# Side-chain replacements in a minibinder against a DUF2291 protein

The target was a DUF2291 domain-containing protein from the Rhizobium/Agrobacterium group.

Target sequence: MTRWRYVGMIAVAAILFHSTPYPAYSEPAYVSVVREYVEKRIKPIIAAPIVHKAIEEQNAKFGDVSDMDVRVLDNTYRSEIQTGQWQMVKGLLGKPVSRYLKSKQDDSQGTIVEIFVTDRHGLNVGQSVATTDYWQGDEDKFLKTFARGTDEVFIDRAERDEQTQLLETQASFMIRGDDGQPIGIATVTIAIDAL

Starting binder sequence: MTLAELVQRLIDLIRAGASEDEIFDAAAEVVNAASADPSLTSEDVKNILRDVRSKIPDDTEYERRALEIIDEAIDLHEIMQRRAAQ

Predicted structure:
């Protein structure tokens, strides 16, 4: 009689066991593939001293840049992208760190569609190609990494690029300086089919 | 949730005007659940999403964008299947 009642309580415990979180937390299949590529191929690129030096130089230069100054810089950059009158954009692309990132994109044989790094304000420091804007600080790539203070790689929703017609995703992660302090972020756009 | 419940949830989210991120996540959950079912083939997974497509009108820009997201989920599944086959 007691063993039968205890078996009934075990059945109640089994019901609680089956209430574990559903796969609503499970990620789409491409996310783990992209994360592996980021860990094995992108993080070594970003760890190079030329990248860290460029970020730290810009952090020192901009110090306490105002929100208005950030908006002016971003508006100038975005205007140049729209008009094709590239002064600021050319300056950024010509930096040694940008040429380094471009060479790594080229070495990837199409896997890396773009790669760039920002300072702690989310302002681009170096970029392999022209981005659509200069300031990343109001975007998920920055908000879900640097702004949260997490080392987790943020992998965005895959989306078909209108020009390439490839399914692409952006992956972003916070960059720490030699003292362990956050100094900026890296963002890479990856062609999923090339993985 | 069951696969049938996940499929209906995806349809309900589109009909309710859910965000693109919500639609993408719901479609990914359908693919994950269908892919985990050993009785279903890769073609079955794609056909489940095609059936969802068939229940959504193509009348508004929102609806067209929702259908594009479903198509992207189908294409992602196919890409991952090709990669797994090698």
């Amino acid at each position: 009689m007691t063993r039968w009642r205890y078996v009934g309580m075990i059945a109640v415990a089994a019901i609680l066991f089956h209430s574990t979180p559903y796969p609503a937390y499970s990620e789409p299949a491409y996310v783990s593939v992209v994360r592996e590529y980021v860990e094995k191929r992108i993080k070594p690129i970003i760890a190079a001293p030329i990248v860290h030096k460029a970020i730290e130089e810009q952090n020192a230069k901009f110090g306490d840049v105002s929100d208005m100054d950030v908006r002016v810089l971003d508006n100038t950059y975005r205007s140049e992208i729209q008009t094709g009158q590239w002064q600021m954009v050319k300056g950024l692309l010509g930096k040694p760190v940008s040429r380094y990132l471009k060479s790594k994109q080229d070495d990837s044989q199409g896997t890396i569609v773009e790669i760039f790094v920002t300072d702690r304000h989310g302002l681009n420091v170096g970029q392999s190609v022209a981005t659509t804007d200069y300031w990343q600080g109001d975007e998920d790539k920055f908000l879900k990494t640097f702004a949260r203070g997490t080392d987790e790689v943020f992998i965005d929703r895959a989306e078909r690029d209108e020009q390439t017609q490839l399914l692409e995703t952006q992956a972003s992660f916070m960059i720490r300086g030699d003292d362990g302090q956050p100094i900026g972020i890296a963002t890479v756009t990856i062609a999923i089919d090339a993985l | 949730m069951t696969l049938a419940e996940l499929v209906q949830r995806l349809i309900d989210l589109i009909r309710a005007g859910a965000s693109e991120d919500e639609i993408f996540d719901a479609a990914a959950e359908v693919v994950n659940a269908a892919s985990a079912d050993p009785s279903l083939t890769s073609e079955d997974v794609k056909n489940i999403l095609r059936d969802v497509r068939s229940k959504i009108p193509d009348d508004t820009e929102y609806e067209r964008r929702a259908l594009e997201i479903i198509d992207e989920a189908i294409d992602l599944h196919e890409i991952m299947q090709r990669r797994a086959a090698q």

All structures and outcomes below are computational predictions, untested by experiment.

## 1. F24V

The replacement F24V is expected to reduce affinity greatly relative to the starting design, which served as the first baseline. Phe24, in binder helix 2, had rested against the target's Tyr30, Arg157 and Ala158. With the smaller valine, the binder could not be placed reliably on the target, so the cause of the loss remained uncertain. The baseline was kept.

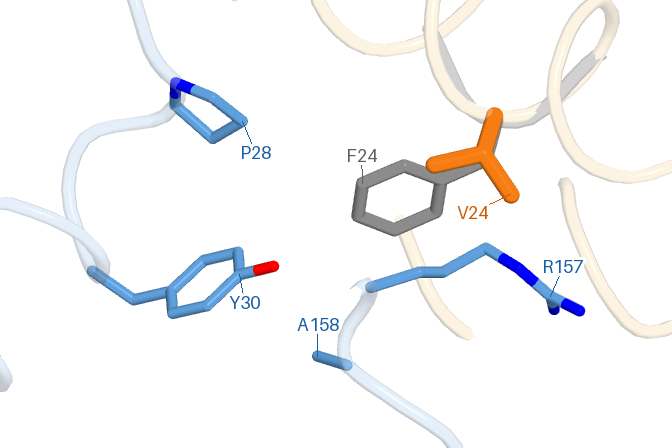
F24V laid onto the baseline pose near target Pro28, Tyr30, Arg157 and Ala158, with the old side chain gray, the new one orange and target residues blue. The close-ups each come from a single predicted structure, whose polar contacts are dashed; the text follows the consensus of the predictions, so the two can differ.

## 2. D21E

The D21E variant is expected to be a much weaker binder. Asp21, also in binder helix 2, had formed a salt bridge with target Arg157. Glutamate retains the negative charge but adds a methylene group, and the extra length may have been awkward here. No dependable pose emerged to test that idea, and Asp21 stayed.

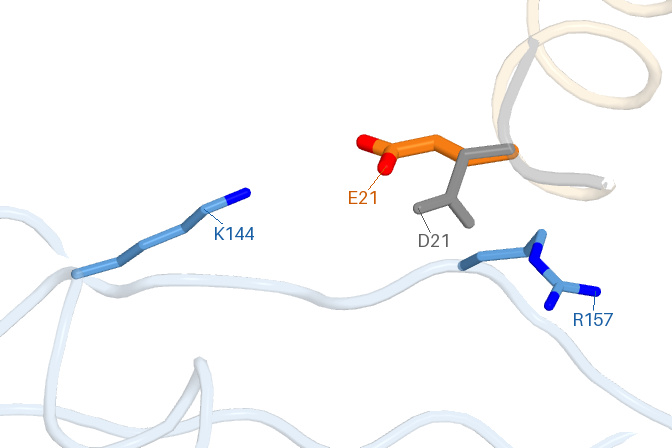
D21E laid onto the baseline pose, with target Lys144 and Arg157.

## 3. I69L

A large reduction in affinity is expected from I69L. Ile69, in binder helix 4, had only grazed target Arg157, and leucine differs from it merely in where the chain branches. The variant had no well-defined binding position, a result that so marginal a contact did not explain. It was discarded.

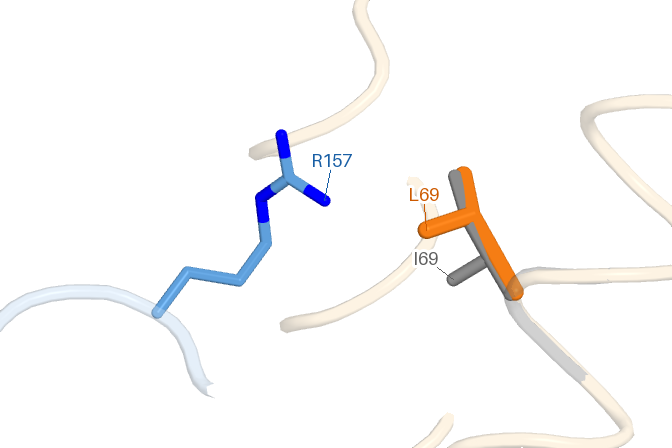
I69L laid onto the baseline pose, beside target Arg157.

## 4. F24Y

F24Y is expected to reduce affinity sharply. Tyrosine preserved the ring that binder Phe24 had laid against target Tyr30, Arg157 and Ala158, adding only a hydroxyl group. Even so, the modelled arrangement of the complex became unreliable, leaving no contacts from which to judge the hydroxyl's effect. The starting design remained the baseline.

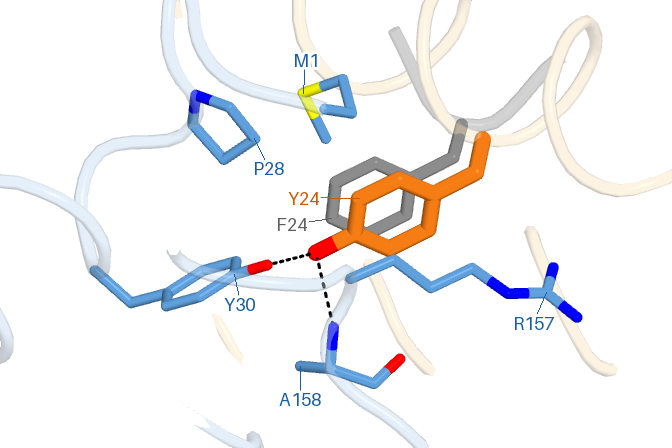
F24Y with nearby target residues, including Pro28, Tyr30, Arg157 and Ala158.

## 5. A28N

The A28N variant is expected to be a stronger binder. Ala28, in binder helix 2, had lain against Pro28 in a target loop, and asparagine kept this contact. The larger side chain may have covered the proline ring more fully, although no new partner appeared to account for the gain. This variant became the baseline.

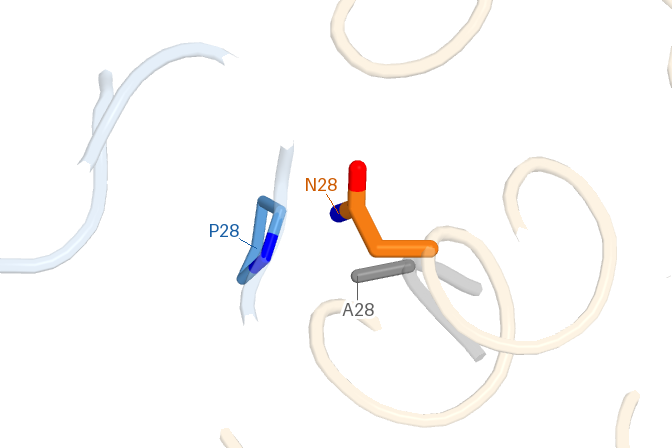
A28N beside target Pro28.

## 6. A73V

A73V is expected to enhance affinity. Neither alanine nor valine at this position in binder helix 4 made a persistent contact with the target. The benefit was therefore presumably indirect, perhaps arising from better packing within the binder. Val73 joined Asn28 in the baseline.

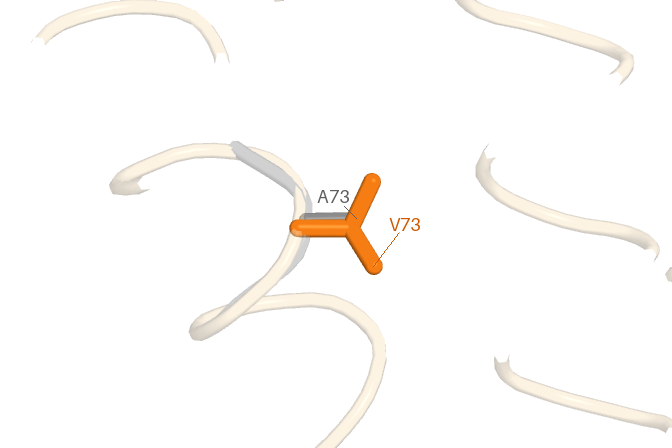
A73V with the old binder laid onto the new pose and no target residue close enough to be drawn.

## 7. N32V

With N32V, the design is expected to be a weaker binder. Asn32, in binder helix 2, had hydrogen-bonded to the backbone of target Ser26 and Glu27. Valine, whose side chain cannot form hydrogen bonds, only brushed these residues and target Pro28. The binder shifted, and its Arg65 gained a salt bridge with target Glu159, which apparently did not make up for the lost anchoring to the loop. Asn32 was retained.

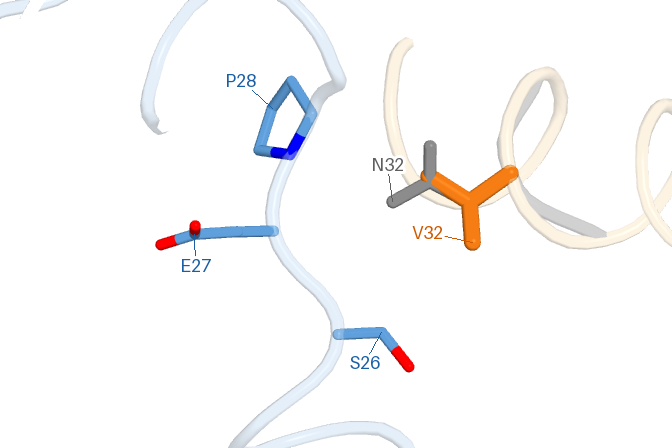
N32V with the old binder laid onto the new pose, near target Ser26, Glu27 and Pro28.

## 8. D21S+R82L

The combination D21S+R82L is expected to leave affinity essentially unchanged. Binder Asp21 had paired with target Arg157, and Arg82, in binder helix 4, with target Asp193. Ser21 made only a faint contact with Arg157, while Leu82 had no lasting target partner.

Neither salt bridge therefore seemed essential, although the two replacements were not tested separately. This also suggested that the difficulty with D21E lay in something other than a lost ion pair. The baseline did not change.

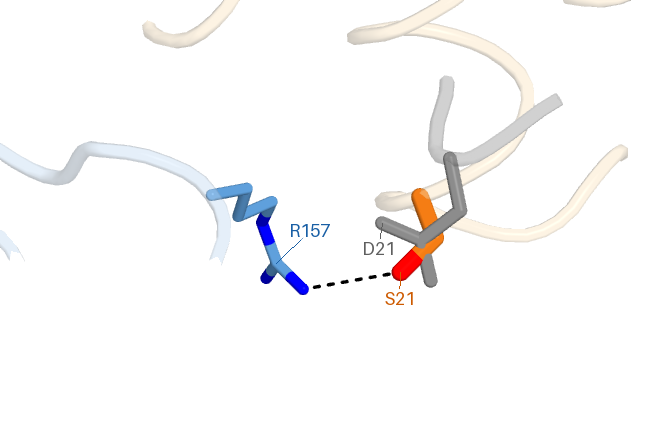
The D21S replacement beside target Arg157.

## 9. R83F

R83F is expected to reduce affinity. Arg83, near the end of binder helix 4, had packed against target Val33, whereas phenylalanine made only glancing contact with target Val33 and Leu195. The neighboring salt bridge from binder Arg82 to target Asp193 also disappeared. A long, flexible side chain may reach this nonpolar spot more easily than a rigid ring does. Arg83 stayed.

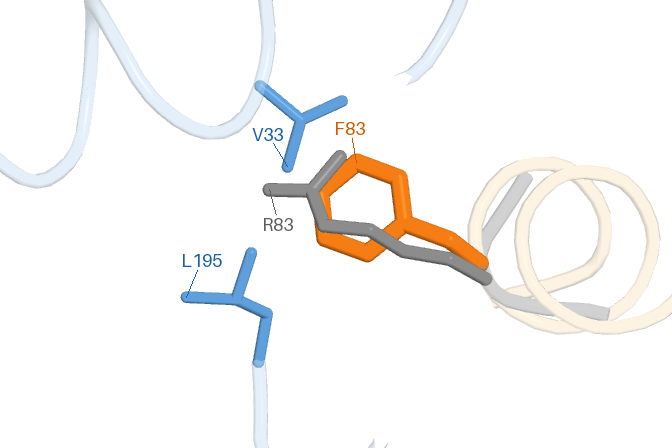
R83F near target Val33 and Leu195.

## 10. E72Y

The E72Y variant is expected to be a far weaker binder. Glu72, in binder helix 4, had hydrogen-bonded to the backbone of target Arg160 and packed against target Arg160 and Leu167. Tyrosine lacked the hydrogen bond but lay against target Glu159, Arg160 and Leu167. Binder Arg65 gained a salt bridge with target Glu159, while binder Arg82 lost its bridge to target Asp193.

The bulky ring may have fitted poorly against these target strands, though the contacts alone did not explain so large a loss. The variant was set aside.

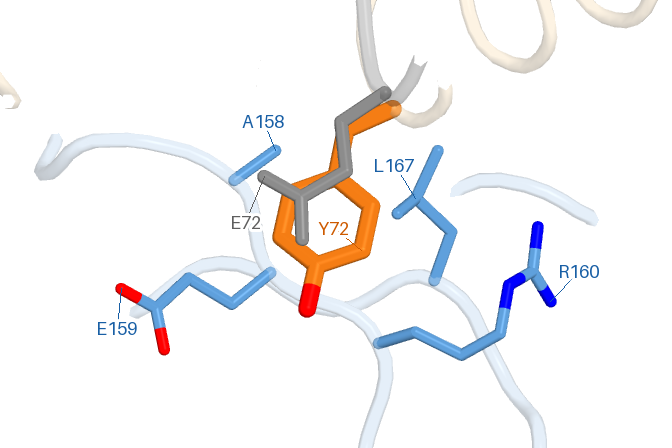
E72Y among target Ala158, Glu159, Arg160 and Leu167.

## 11. A33L

No appreciable change in affinity is expected from A33L. Ala33, in binder helix 2, had touched target Tyr22, but the larger leucine formed no consistent target contact. The original contact thus appeared to contribute little, and the baseline kept its alanine.

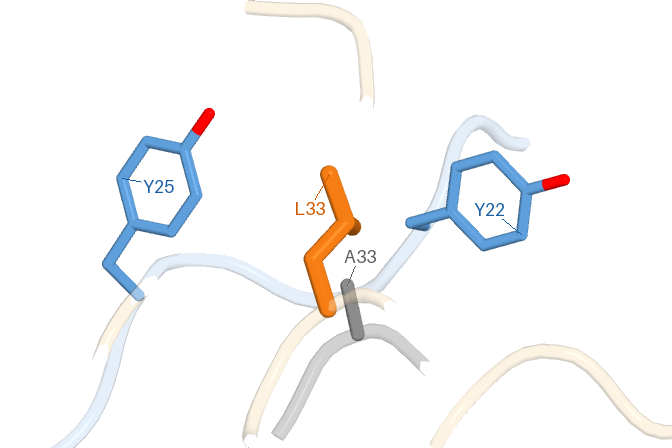
A33L near target Tyr22 and Tyr25.

## 12. E72I

E72I is expected to enhance affinity. Like tyrosine, isoleucine gave up the hydrogen bond from binder Glu72 to the backbone of target Arg160. It packed against target Ala158, Glu159, Arg160 and Leu167, with Ala158 a partner that tyrosine had lacked.

A compact aliphatic group plausibly suited the nonpolar parts of these residues better than a ring or a carboxylate did. The salt bridge from binder Arg65 to target Glu159 appeared again, but it had also accompanied N32V and E72Y and was a poor guide to the outcome. Ile72 entered the baseline.

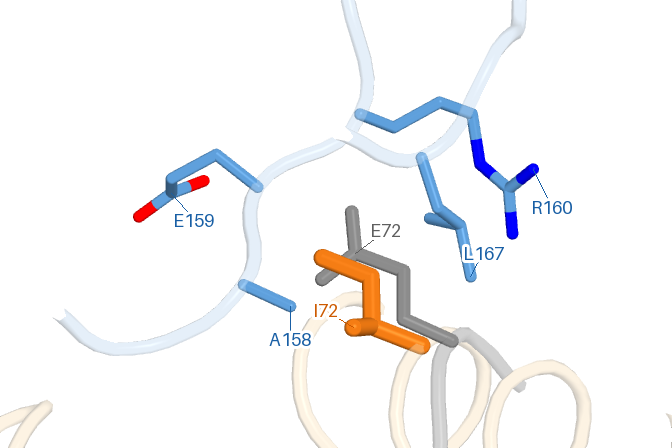
E72I among target Ala158, Glu159, Arg160 and Leu167.

## 13. F24D

The F24D variant is expected to bind about as strongly as the baseline. Binder Phe24 had contacted target Tyr30, Arg157 and Ala158, and aspartate retained only Arg157. Binder Ile79 also lost contact with target Leu167.

Attraction to the positively charged arginine may have offset the lost packing, although no salt bridge was seen. An aromatic ring was evidently not indispensable in this baseline, which differed from the one used for F24V and F24Y. Asp24 was not adopted.

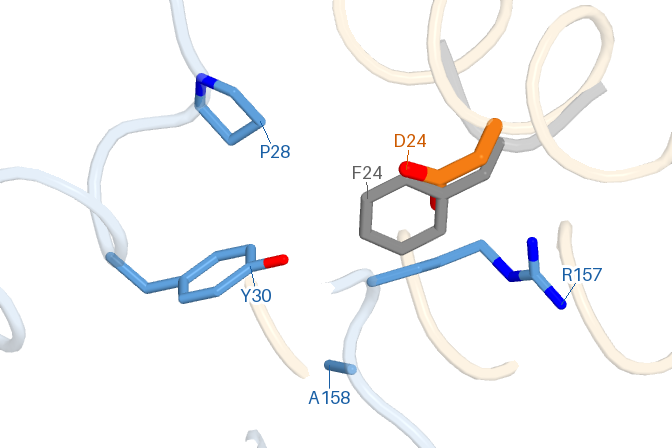
F24D near target Pro28, Tyr30, Arg157 and Ala158.

## 14. F24W+I79V

Together, F24W+I79V are expected to yield a stronger binder. Trp24 kept phenylalanine's contacts with target Tyr30, Arg157 and Ala158. In binder helix 4, Ile79 had packed against target Leu167 and Asp193, whereas the shorter Val79 met Ile192 and Asp193.

The binder settled into a different position. Its Asp75 gained packing against target Arg160, its Glu20 no longer lay close to the like-charged target Glu159, and its Ile72 lost contact with target Glu159 and Leu167. The broader ring, the smaller aliphatic group or the relief of repulsion could each have helped, so neither replacement could be credited alone. Both were carried forward.

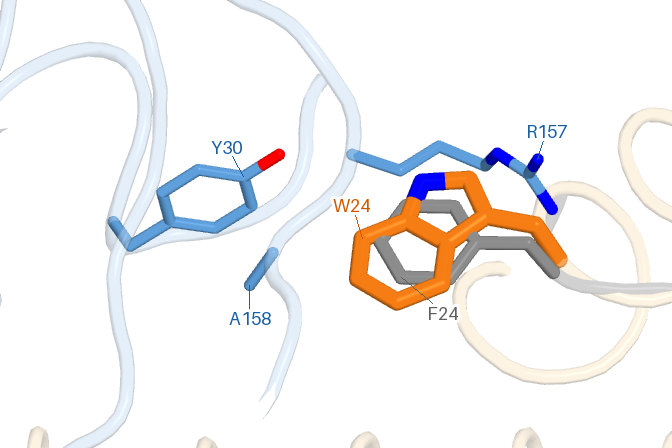
F24W with the old binder laid onto the new pose, beside target Tyr30, Arg157 and Ala158.

## 15. D75Y

Affinity is expected to fall with D75Y. Asp75, in binder helix 4, had both packed against target Arg160 and formed a salt bridge with it. Tyrosine kept the packing, reached target Leu167 and hydrogen-bonded to target Asp193, and the binder moved. These new contacts were apparently worth less than the ion pair and the earlier fit. Asp75 was retained.

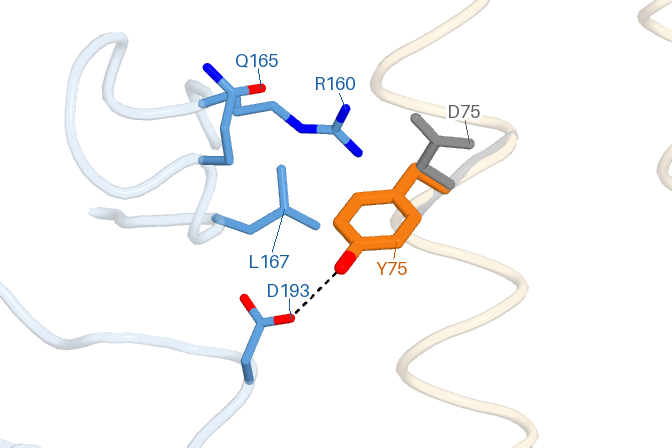
D75Y with the old binder laid onto the new pose, among target Arg160, Gln165, Leu167 and Asp193.

## 16. N32P+V79S

N32P+V79S is expected to reduce affinity substantially. Binder Asn32 had hydrogen-bonded to the backbone of target Ser26, whereas proline, which also tends to distort helices, rested against target Tyr22. Binder Val79 had packed against target Ile192 and Asp193, and serine traded this packing for a hydrogen bond to Asp193.

As the pose changed, binder Ile72 regained target Glu159 and binder Arg82 paired with target Asp193, but binder Asp75 lost its packing against target Arg160. Either replacement could have caused the decline, and neither was kept.

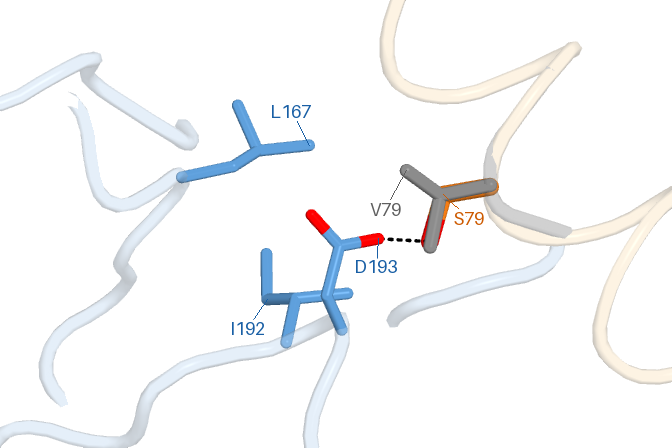
V79S with the old binder laid onto the new pose, near target Leu167, Ile192 and Asp193.

## The final design and what the target favors

The best design carried F24W+A28N+E72I+A73V+I79V. Its interface was predicted with confidence, and it is expected to be a much stronger binder than the starting design.

Final binder sequence: MTLAELVQRLIDLIRAGASEDEIWDAANEVVNAASADPSLTSEDVKNILRDVRSKIPDDTEYERRALEIIDIVIDLHEVMQRRAAQ

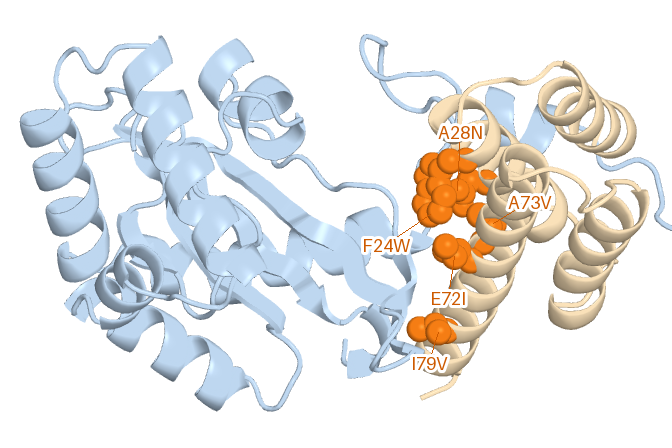
The final complex, with the target pale blue, the binder pale orange and side chains that differ from the start shown as orange spheres.

Along binder helix 2, the predictions favored Trp24, tested only together with Val79, against target Tyr30, Arg157 and Ala158. They also favored small amide side chains along the target loop, with binder Asn28 on Pro28 and binder Asn32 bonded to the backbone of Ser26. Binder Glu20 and Asp21 supplied negative charge beside target Arg157, although the Asp21 bridge appeared dispensable.

Along binder helix 4, the predictions favored compact aliphatic groups: Ile72 against target Ala158, Val79 against target Ile192 and Asp193, and Val73 away from direct contact. Binder Leu76 and Met80, never varied, covered the nonpolar surface around target Tyr30. An acidic residue at binder position 75 suited target Arg160, and the flexible binder Arg83 suited target Val33.

The predictions argued against the aromatic rings tried at binder positions 72, 75 and 83, and against giving up the hydrogen bond at position 32. Valine or tyrosine at binder position 24, glutamate at 21 and leucine at 69 were also disfavored in the starting design, so even conservative replacements could not be assumed safe.